# Side-chain swaps in a minibinder against a DUF4365 protein

The target is a bacterial DUF4365 domain-containing protein.

Target sequence: MMNVTQRMECLSTAYVQAVAAQAGFQVSRPPVDDDSVDGQFMGRAGRRPRLDFQIKATAQQAFIGADRITFPLSLKNYEDLRADCVVPRILIVLAMPENEAEWLAQSEAELILRRCAYWRSLAGEPATGNTTSVTVHIPRDRLFTPESLTDMMRRVEAEEPLWP

Starting minibinder sequence: GITASAIFDEESDEYLVFVPGDSYAELERMARNERIRRGGLAYARYQYGDEVPANPTVTMRIDDDGEFAVVVISN

Co-folded model of the target and the binder:
Amino acid sequence: MMNVTQRMECLSTAYVQAVAAQAGFQVSRPPVDDDSVDGQFMGRAGRRPRLDFQIKATAQQAFIGADRITFPLSLKNYEDLRADCVVPRILIVLAMPENEAEWLAQSEAELILRRCAYWRSLAGEPATGNTTSVTVHIPRDRLFTPESLTDMMRRVEAEEPLWP
Amino acid sequence: GITASAIFDEESDEYLVFVPGDSYAELERMARNERIRRGGLAYARYQYGDEVPANPTVTMRIDDDGEFAVVVISN
Repeated sequence: MMNVTQRMECLSTAYVQAVAAQAGFQVSRPPVDDDSVDGQFMGRAGRRPRLDFQIKATAQQAFIGADRITFPLSLKNYEDLRADCVVPRILIVLAMPENEAEWLAQSEAELILRRCAYWRSLAGEPATGNTTSVTVHIPRDRLFTPESLTDMMRRVEAEEPLWP
Repeated sequence: GITASAIFDEESDEYLVFVPGDSYAELERMARNERIRRGGLAYARYQYGDEVPANPTVTMRIDDDGEFAVVVISN
């Protein structure tokens, strides 16, 4: 049976898939995860933009501050995601309720996957002397939505930065 | 339980449970607090189930960024 971490990974993957589908982008998953990339958003028109992502989830409300999410990212993920890459990469963090019973609500009217994902680029972030983990912060106004994904894919296609 | 986030570090073969604190002085107290140590192990077992060793070594430190007490769980 899946443990809690595996269930959170599966639910966060479903969340990202749903947002991408609503925005009209395909998602591919690499058969081997060797570069801190869980998937890739794929545009099927124009210049065929590509955007890599790493997805994390937290159910811990203390990490969800008023203006930012605080997340202890493994050193490997930090180093891989800050690298200057031809295909841009983002970190996505899904904030979930602490109560597992609230993760998914189902009625005939709707399916609700709780609660909200946030994104940021780490490209160009400085090297660190840390040995195990790096604390990263994601502004709460960087919601991961069909609209923000569409804007990111437009920026990728135009070769513009994702993060000012 | 405790408020925490957990990762598994493949290089060290350790589960790391991050418990936030409001100040460095609080983090130092937390790093010596047996309730935090037990809570961190319980949290790792909640998250990872049977993957966590049955008789682990459990130590504590402050993380390199000074934002968490870290419960370190290993064989």

None of these binders has been made or tested, and all structures and binding effects are computed predictions.

1. Predicted engagement of the target wanes in the Arg61→Thr variant, compared with the starting design, our first reference. Arg61, on the binder's third strand, hydrogen bonds to target Thr132. Threonine may be too short to span that gap, though the variant has no reliable pose to confirm this. Arginine stays.

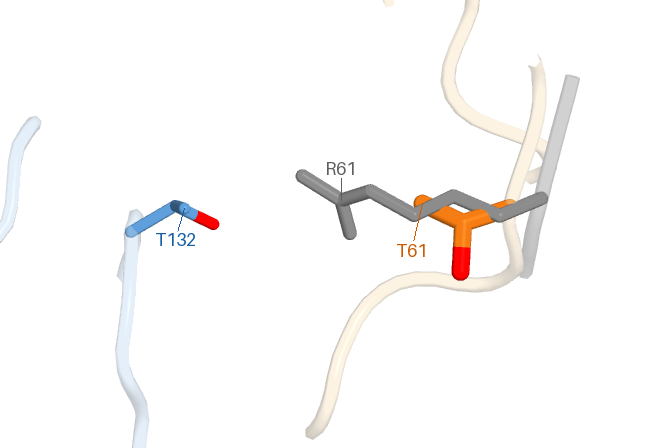
Arg61→Thr beside target Thr132, with the old side chain in gray, the new one in orange and the target in blue. In every panel, a dashed line is a polar contact in that particular model; the text follows the consensus of the predictions, so the two can differ.

2. After Asp64→Glu, the predicted affinity is about the same. In a binder loop, Asp64 rests against target Asn130 and hydrogen bonds to the backbone and side chain of Thr131. The longer glutamate preserves these contacts, leans on target Thr131 and reaches the backbone of Thr132. The added contacts bring no evident benefit, so the reference keeps aspartate.

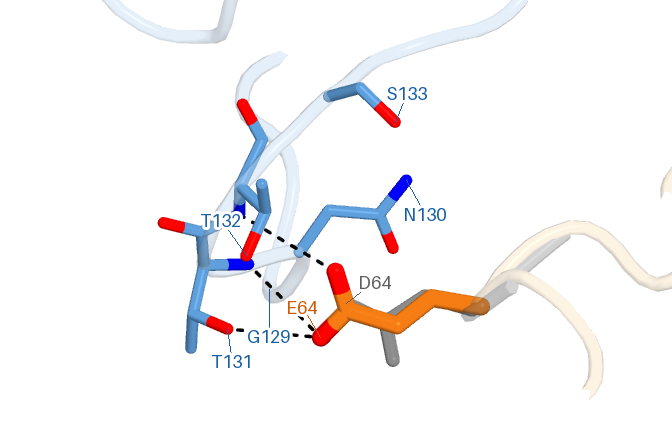
Asp64→Glu with target Asn130, Thr131 and Thr132.

3. Grafting Asp65→Tyr onto the reference greatly loosens its modelled grip. From the same binder loop, Asp65 hydrogen bonds to target Asn130 and to the side chain and backbone of Thr135. The tyrosine cannot be placed with confidence, but a bulky ring plausibly fits poorly among these polar groups. The swap is dropped.

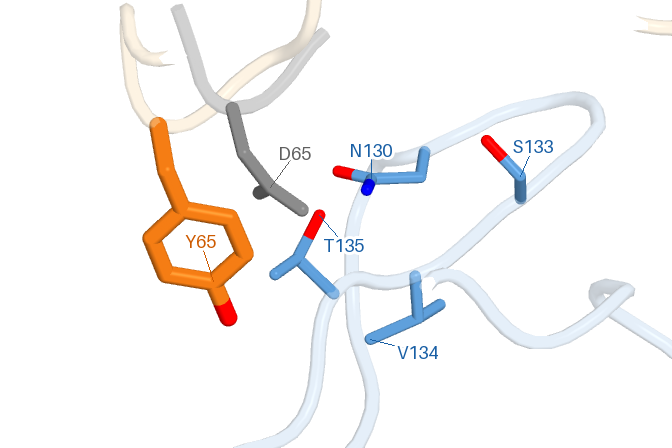
Asp65→Tyr with target Asn130, Ser133, Val134 and Thr135.

4. With Phe18→Lys, predicted binding weakens sharply. Phe18, on the binder's second strand, lies against target Pro72 and Ser133, and aromatic rings pair well with proline. Lysine's position is uncertain, but a flexible, charged chain is probably a poor substitute for that flat surface. Phenylalanine stays.

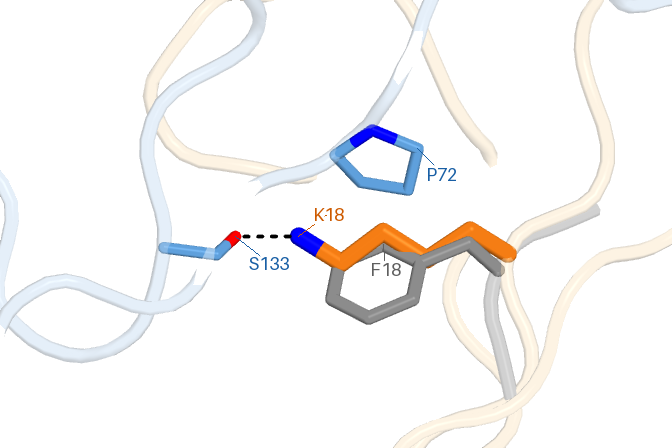
Phe18→Lys with target Pro72 and Ser133.

5. Computed engagement falls steeply in the Phe18→Val + Glu67→Gln variant, which is set aside. It removes the binder's ring from target Pro72 and neutralizes a binder loop residue touching target Thr135. Valine may be too small to replace the ring, but with simultaneous swaps and no trustworthy pose, this variant alone cannot assign the loss.

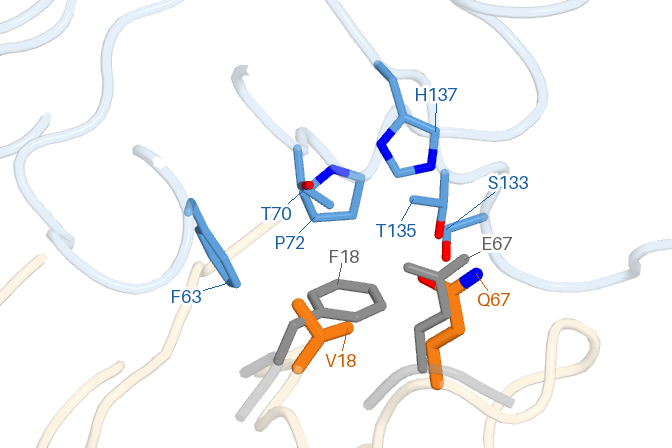
Phe18→Val + Glu67→Gln with target residues including Pro72, Ser133 and Thr135.

6. After Glu51→Arg + Asp65→Ala, the expected affinity is lower. The first swap reverses the charge of a binder loop residue that hydrogen bonds to target Asn3, and the second removes the carboxylate that meets target Asn130 and Thr135. Either could matter, and the new geometry is unresolved. Neither is kept.

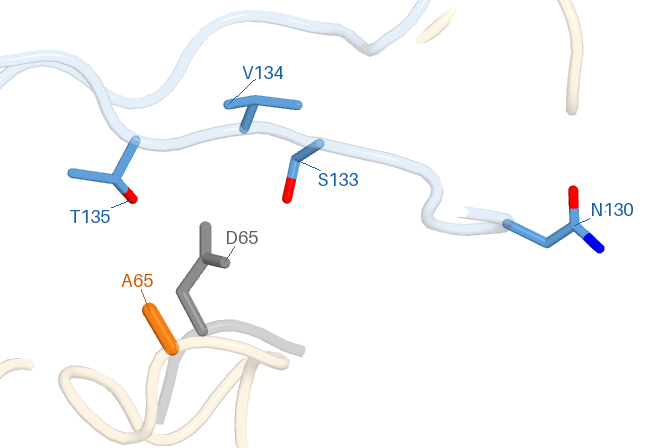
Asp65→Ala with target Asn130, Ser133, Val134 and Thr135.

7. Grafting Ile7→Met onto the reference improves its predicted grip. Ile7, on the binder's first strand, touches target Ser74, while methionine also reaches Leu73. Its longer, unbranched chain probably settles more fully onto this target strand. The variant becomes the reference.

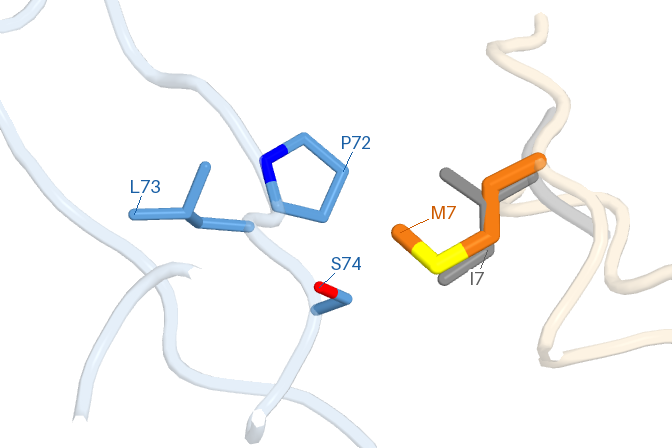
Ile7→Met with target Pro72, Leu73 and Ser74.

8. With Ser5→Gln, modelled binding improves. Ser5, also on the binder's first strand, contacts only target Phe63. Glutamine keeps that contact, extends to target Phe71 and Pro72, and hydrogen bonds to Thr58 and the backbone of Ala57. It seems to suit a mixed site, offering length for the nonpolar surfaces and an amide for the polar partners. Gln5 is carried forward.

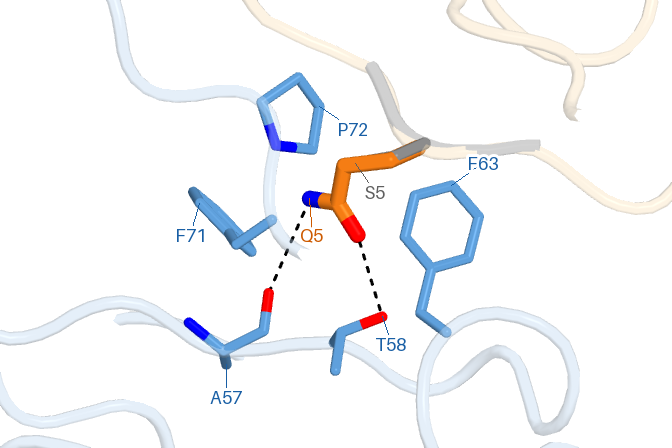
Ser5→Gln with target Ala57, Thr58, Phe63, Phe71 and Pro72.

9. Predicted engagement drops markedly in the Glu51→Val + Arg61→Glu variant. Valine's side chain cannot reproduce the hydrogen bond to target Asn3, and glutamate cannot donate one to target Thr132 as arginine can. Both are plausible costs, but no dependable pose emerges and their shares are unknown. The reference stands.

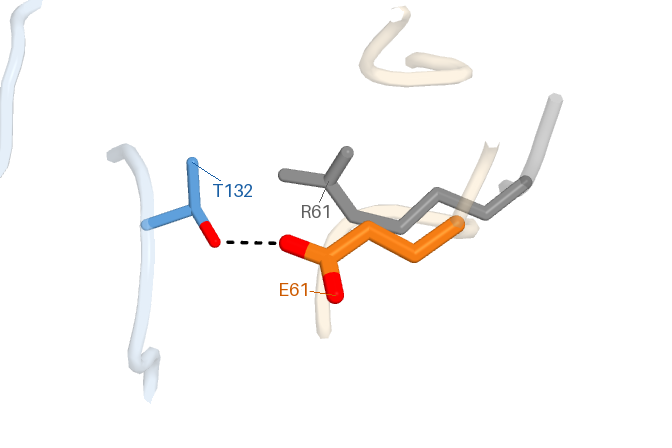
Arg61→Glu beside target Thr132.

10. After Gln47→Phe, the computed affinity is lower. Gln47, on the binder's second helix, makes backbone hydrogen bonds with target Val4 and Thr5, and its side chain also bonds to Thr5. Phenylalanine retains the backbone bonds and nestles against target Val4 and Met8, but loses the side-chain bond. Binder Gln5 also loses its bond to target Ala57, and binder Tyr46 its packing against target Glu100. The new nonpolar contact apparently fails to compensate, so glutamine stays.

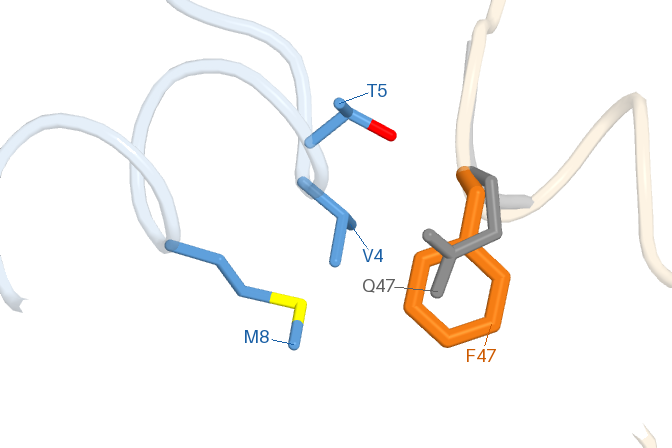
Gln47→Phe with target Val4, Thr5 and Met8.

11. Adding Tyr43→Phe to the reference tightens its modelled grip. Tyr43, on the binder's second helix, hydrogen bonds to target Gln60, whereas phenylalanine lies against that residue. A hydrogen bond must repay the cost of taking its partners out of water, so plain ring packing may be the better bargain here. Phe43 joins the reference.

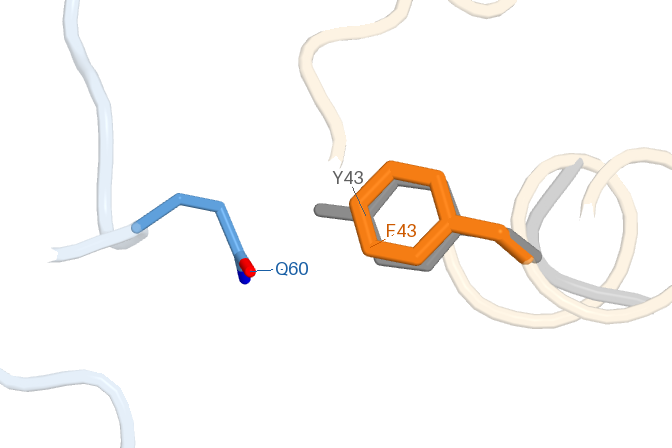
Tyr43→Phe beside target Gln60.

12. With Asp65→Val, predicted binding weakens greatly. Valine only grazes target Asn130, and the hydrogen bonds from this position disappear. Binder Phe68 also loses contact with target Pro72 and Thr135. New bonds from binder Glu51 to target Gln6 and binder Glu67 to target Thr135 do not rescue the variant. Aspartate, which may help seat this whole loop, is retained.

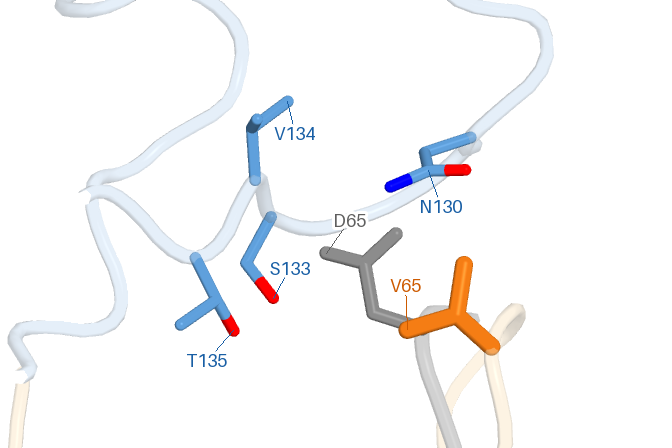
Asp65→Val with target Asn130, Ser133, Val134 and Thr135.

13. Modelled engagement is essentially unchanged in the Glu67→Gln variant. Both side chains rest on target Thr135, so the charge appears dispensable. This also suggests that Phe18→Val was the costly half of variant 5. The reference keeps glutamate.

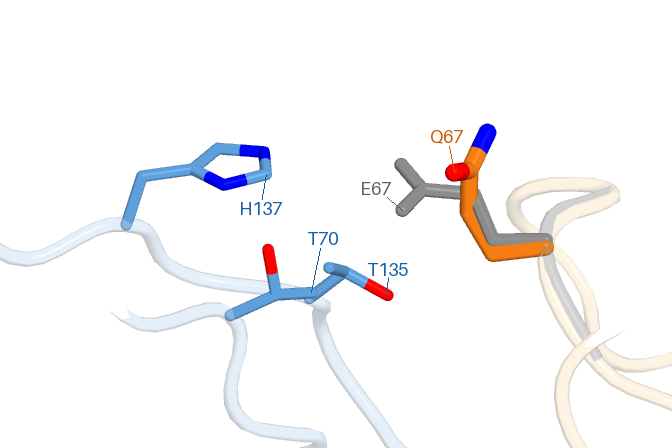
Glu67→Gln with target Thr70, Thr135 and His137.

14. After Phe43→Leu, the predicted affinity is much lower. Leucine scarcely reaches target Gln60, although the backbone of binder Ala4 gains a hydrogen bond there. Binder Met7 loses contact with target Pro72 and Leu73, and binder Gln47 its side-chain bond to target Thr5. Hydrophobicity alone seems insufficient, and the ring's reach may help position other contacts. Phenylalanine stays.

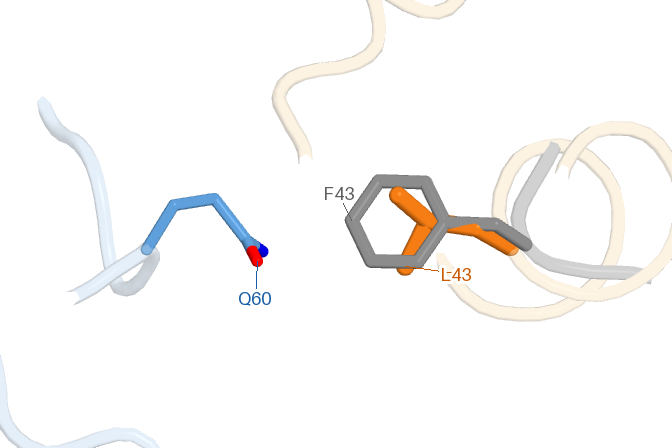
Phe43→Leu beside target Gln60.

15. Grafting Gln47→Phe onto the reference, which now carries Phe43, loosens its expected grip. The ring again trades a side-chain hydrogen bond to target Thr5 for contact with Val4 and Met8. Binder Glu51 gains a bond to target Gln6, but binder Tyr46 and Asp65 lose their packing against target Glu100 and Thr135, respectively. The trade looks unfavorable in both backgrounds and is not adopted.

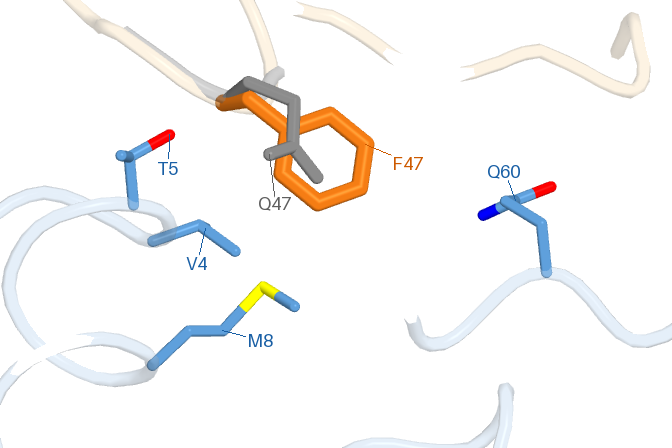
Gln47→Phe with target Val4, Thr5, Met8 and Gln60.

16. With Thr3→Ser + Glu67→Leu, computed binding improves. Near the binder's N-terminus, Thr3 sits against target Ala62, while serine merely brushes Ala62 and Gln60. Leucine contacts target Thr135 as glutamate does, and binder Asp65 loses its packing and hydrogen bond to that threonine's side chain. These contacts do not explain the gain, and neither swap can be credited alone. Both are carried forward.

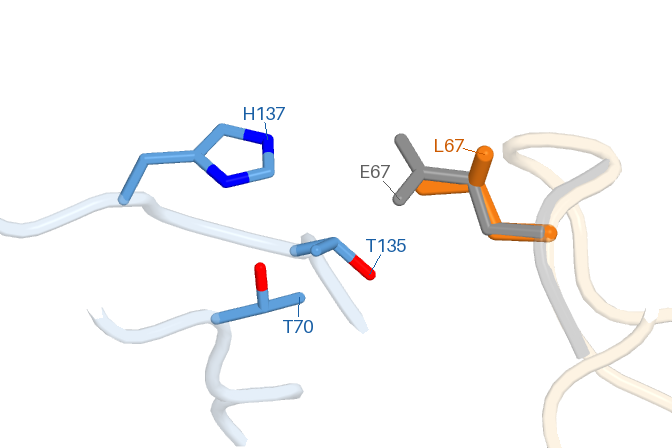
Glu67→Leu with target Thr70, Thr135 and His137.

17. Predicted engagement wanes in the Gln47→Trp + Phe68→Trp variant. Binder Trp47 meets target Val4 and Met8 and keeps the backbone pairing, but no longer bonds to the side chain of target Thr5. On the binder's fourth strand, Phe68 touches target Phe63 and Thr135, whereas tryptophan covers Phe63, Thr70 and Pro72 and hydrogen bonds to Thr135. The loss resembles that of Gln47→Phe, but the effect of Trp68 is not isolated. Both swaps are dropped.

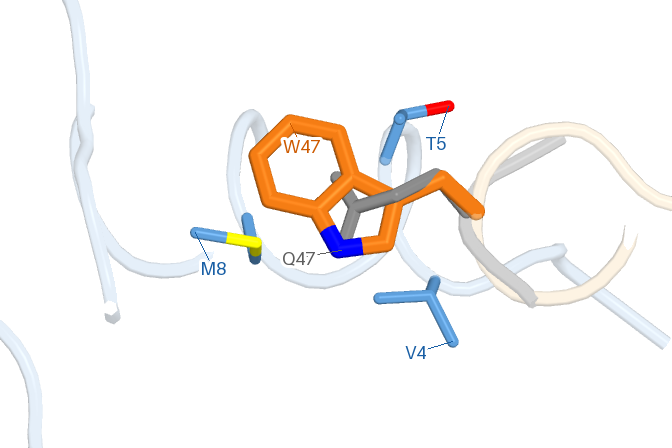
Gln47→Trp with target Val4, Thr5 and Met8.

18. After Ser3→Tyr, the modelled affinity is lower. Where serine hardly meets the target, tyrosine lies against target Ala62 and Glu98, and the backbone of binder Ala4 gains a hydrogen bond to target Gln60. The added contacts leave the decline unexplained. Serine stays.

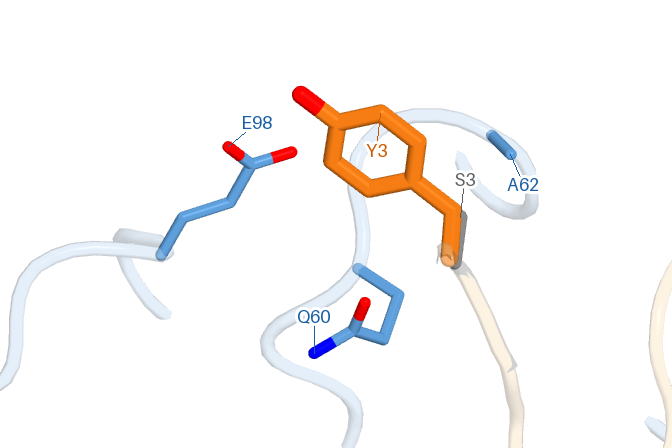
Ser3→Tyr with target Gln60, Ala62 and Glu98.

The best design overall is variant 16, which carries Thr3→Ser + Ser5→Gln + Ile7→Met + Tyr43→Phe + Glu67→Leu and is predicted to bind far better than the starting design, with a confidently modelled interface.

Final sequence: GISAQAMFDEESDEYLVFVPGDSYAELERMARNERIRRGGLAFARYQYGDEVPANPTVTMRIDDDGLFAVVVISN

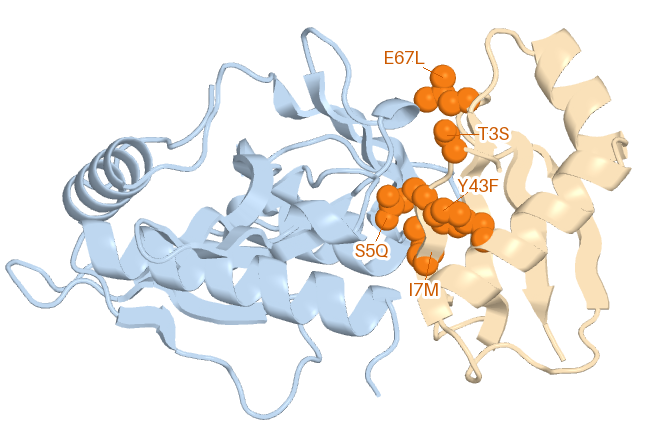
The whole final complex, with the target in pale blue, the binder in pale orange and the side chains that differ from the start as orange spheres.

Against this target, the predictions favor a binder that combines ring packing with well-placed polar groups. On the binder's strands, they favor phenylalanine at 18 against target Pro72, methionine at 7 along target Leu73 and Ser74, and glutamine at 5 to reach target Thr58, Phe63 and Phe71. Binder Pro20 and Phe68 add further packing against target Phe63. At binder position 43, facing target Gln60, phenylalanine is preferred to tyrosine and strongly preferred to leucine.

The predictions also favor preserving the polar contacts. Near the target's N-terminus, binder Gln47 bonds to target Thr5, accompanied by binder Tyr46, Tyr48 and Glu51, none of which is varied alone. Along target Asn130 to Thr135, the favored binder residues are Arg61, Asp65 and either acidic residue at 64. Binder position 67 needs no charge, and leucine there is favored together with serine at 3.

The changes to avoid, by these predictions, are removing the ring at binder position 18 or 43, putting tyrosine or valine at 65, shortening Arg61 to threonine, and adding an aromatic side chain at 3 or 47, even where it touches more of the target.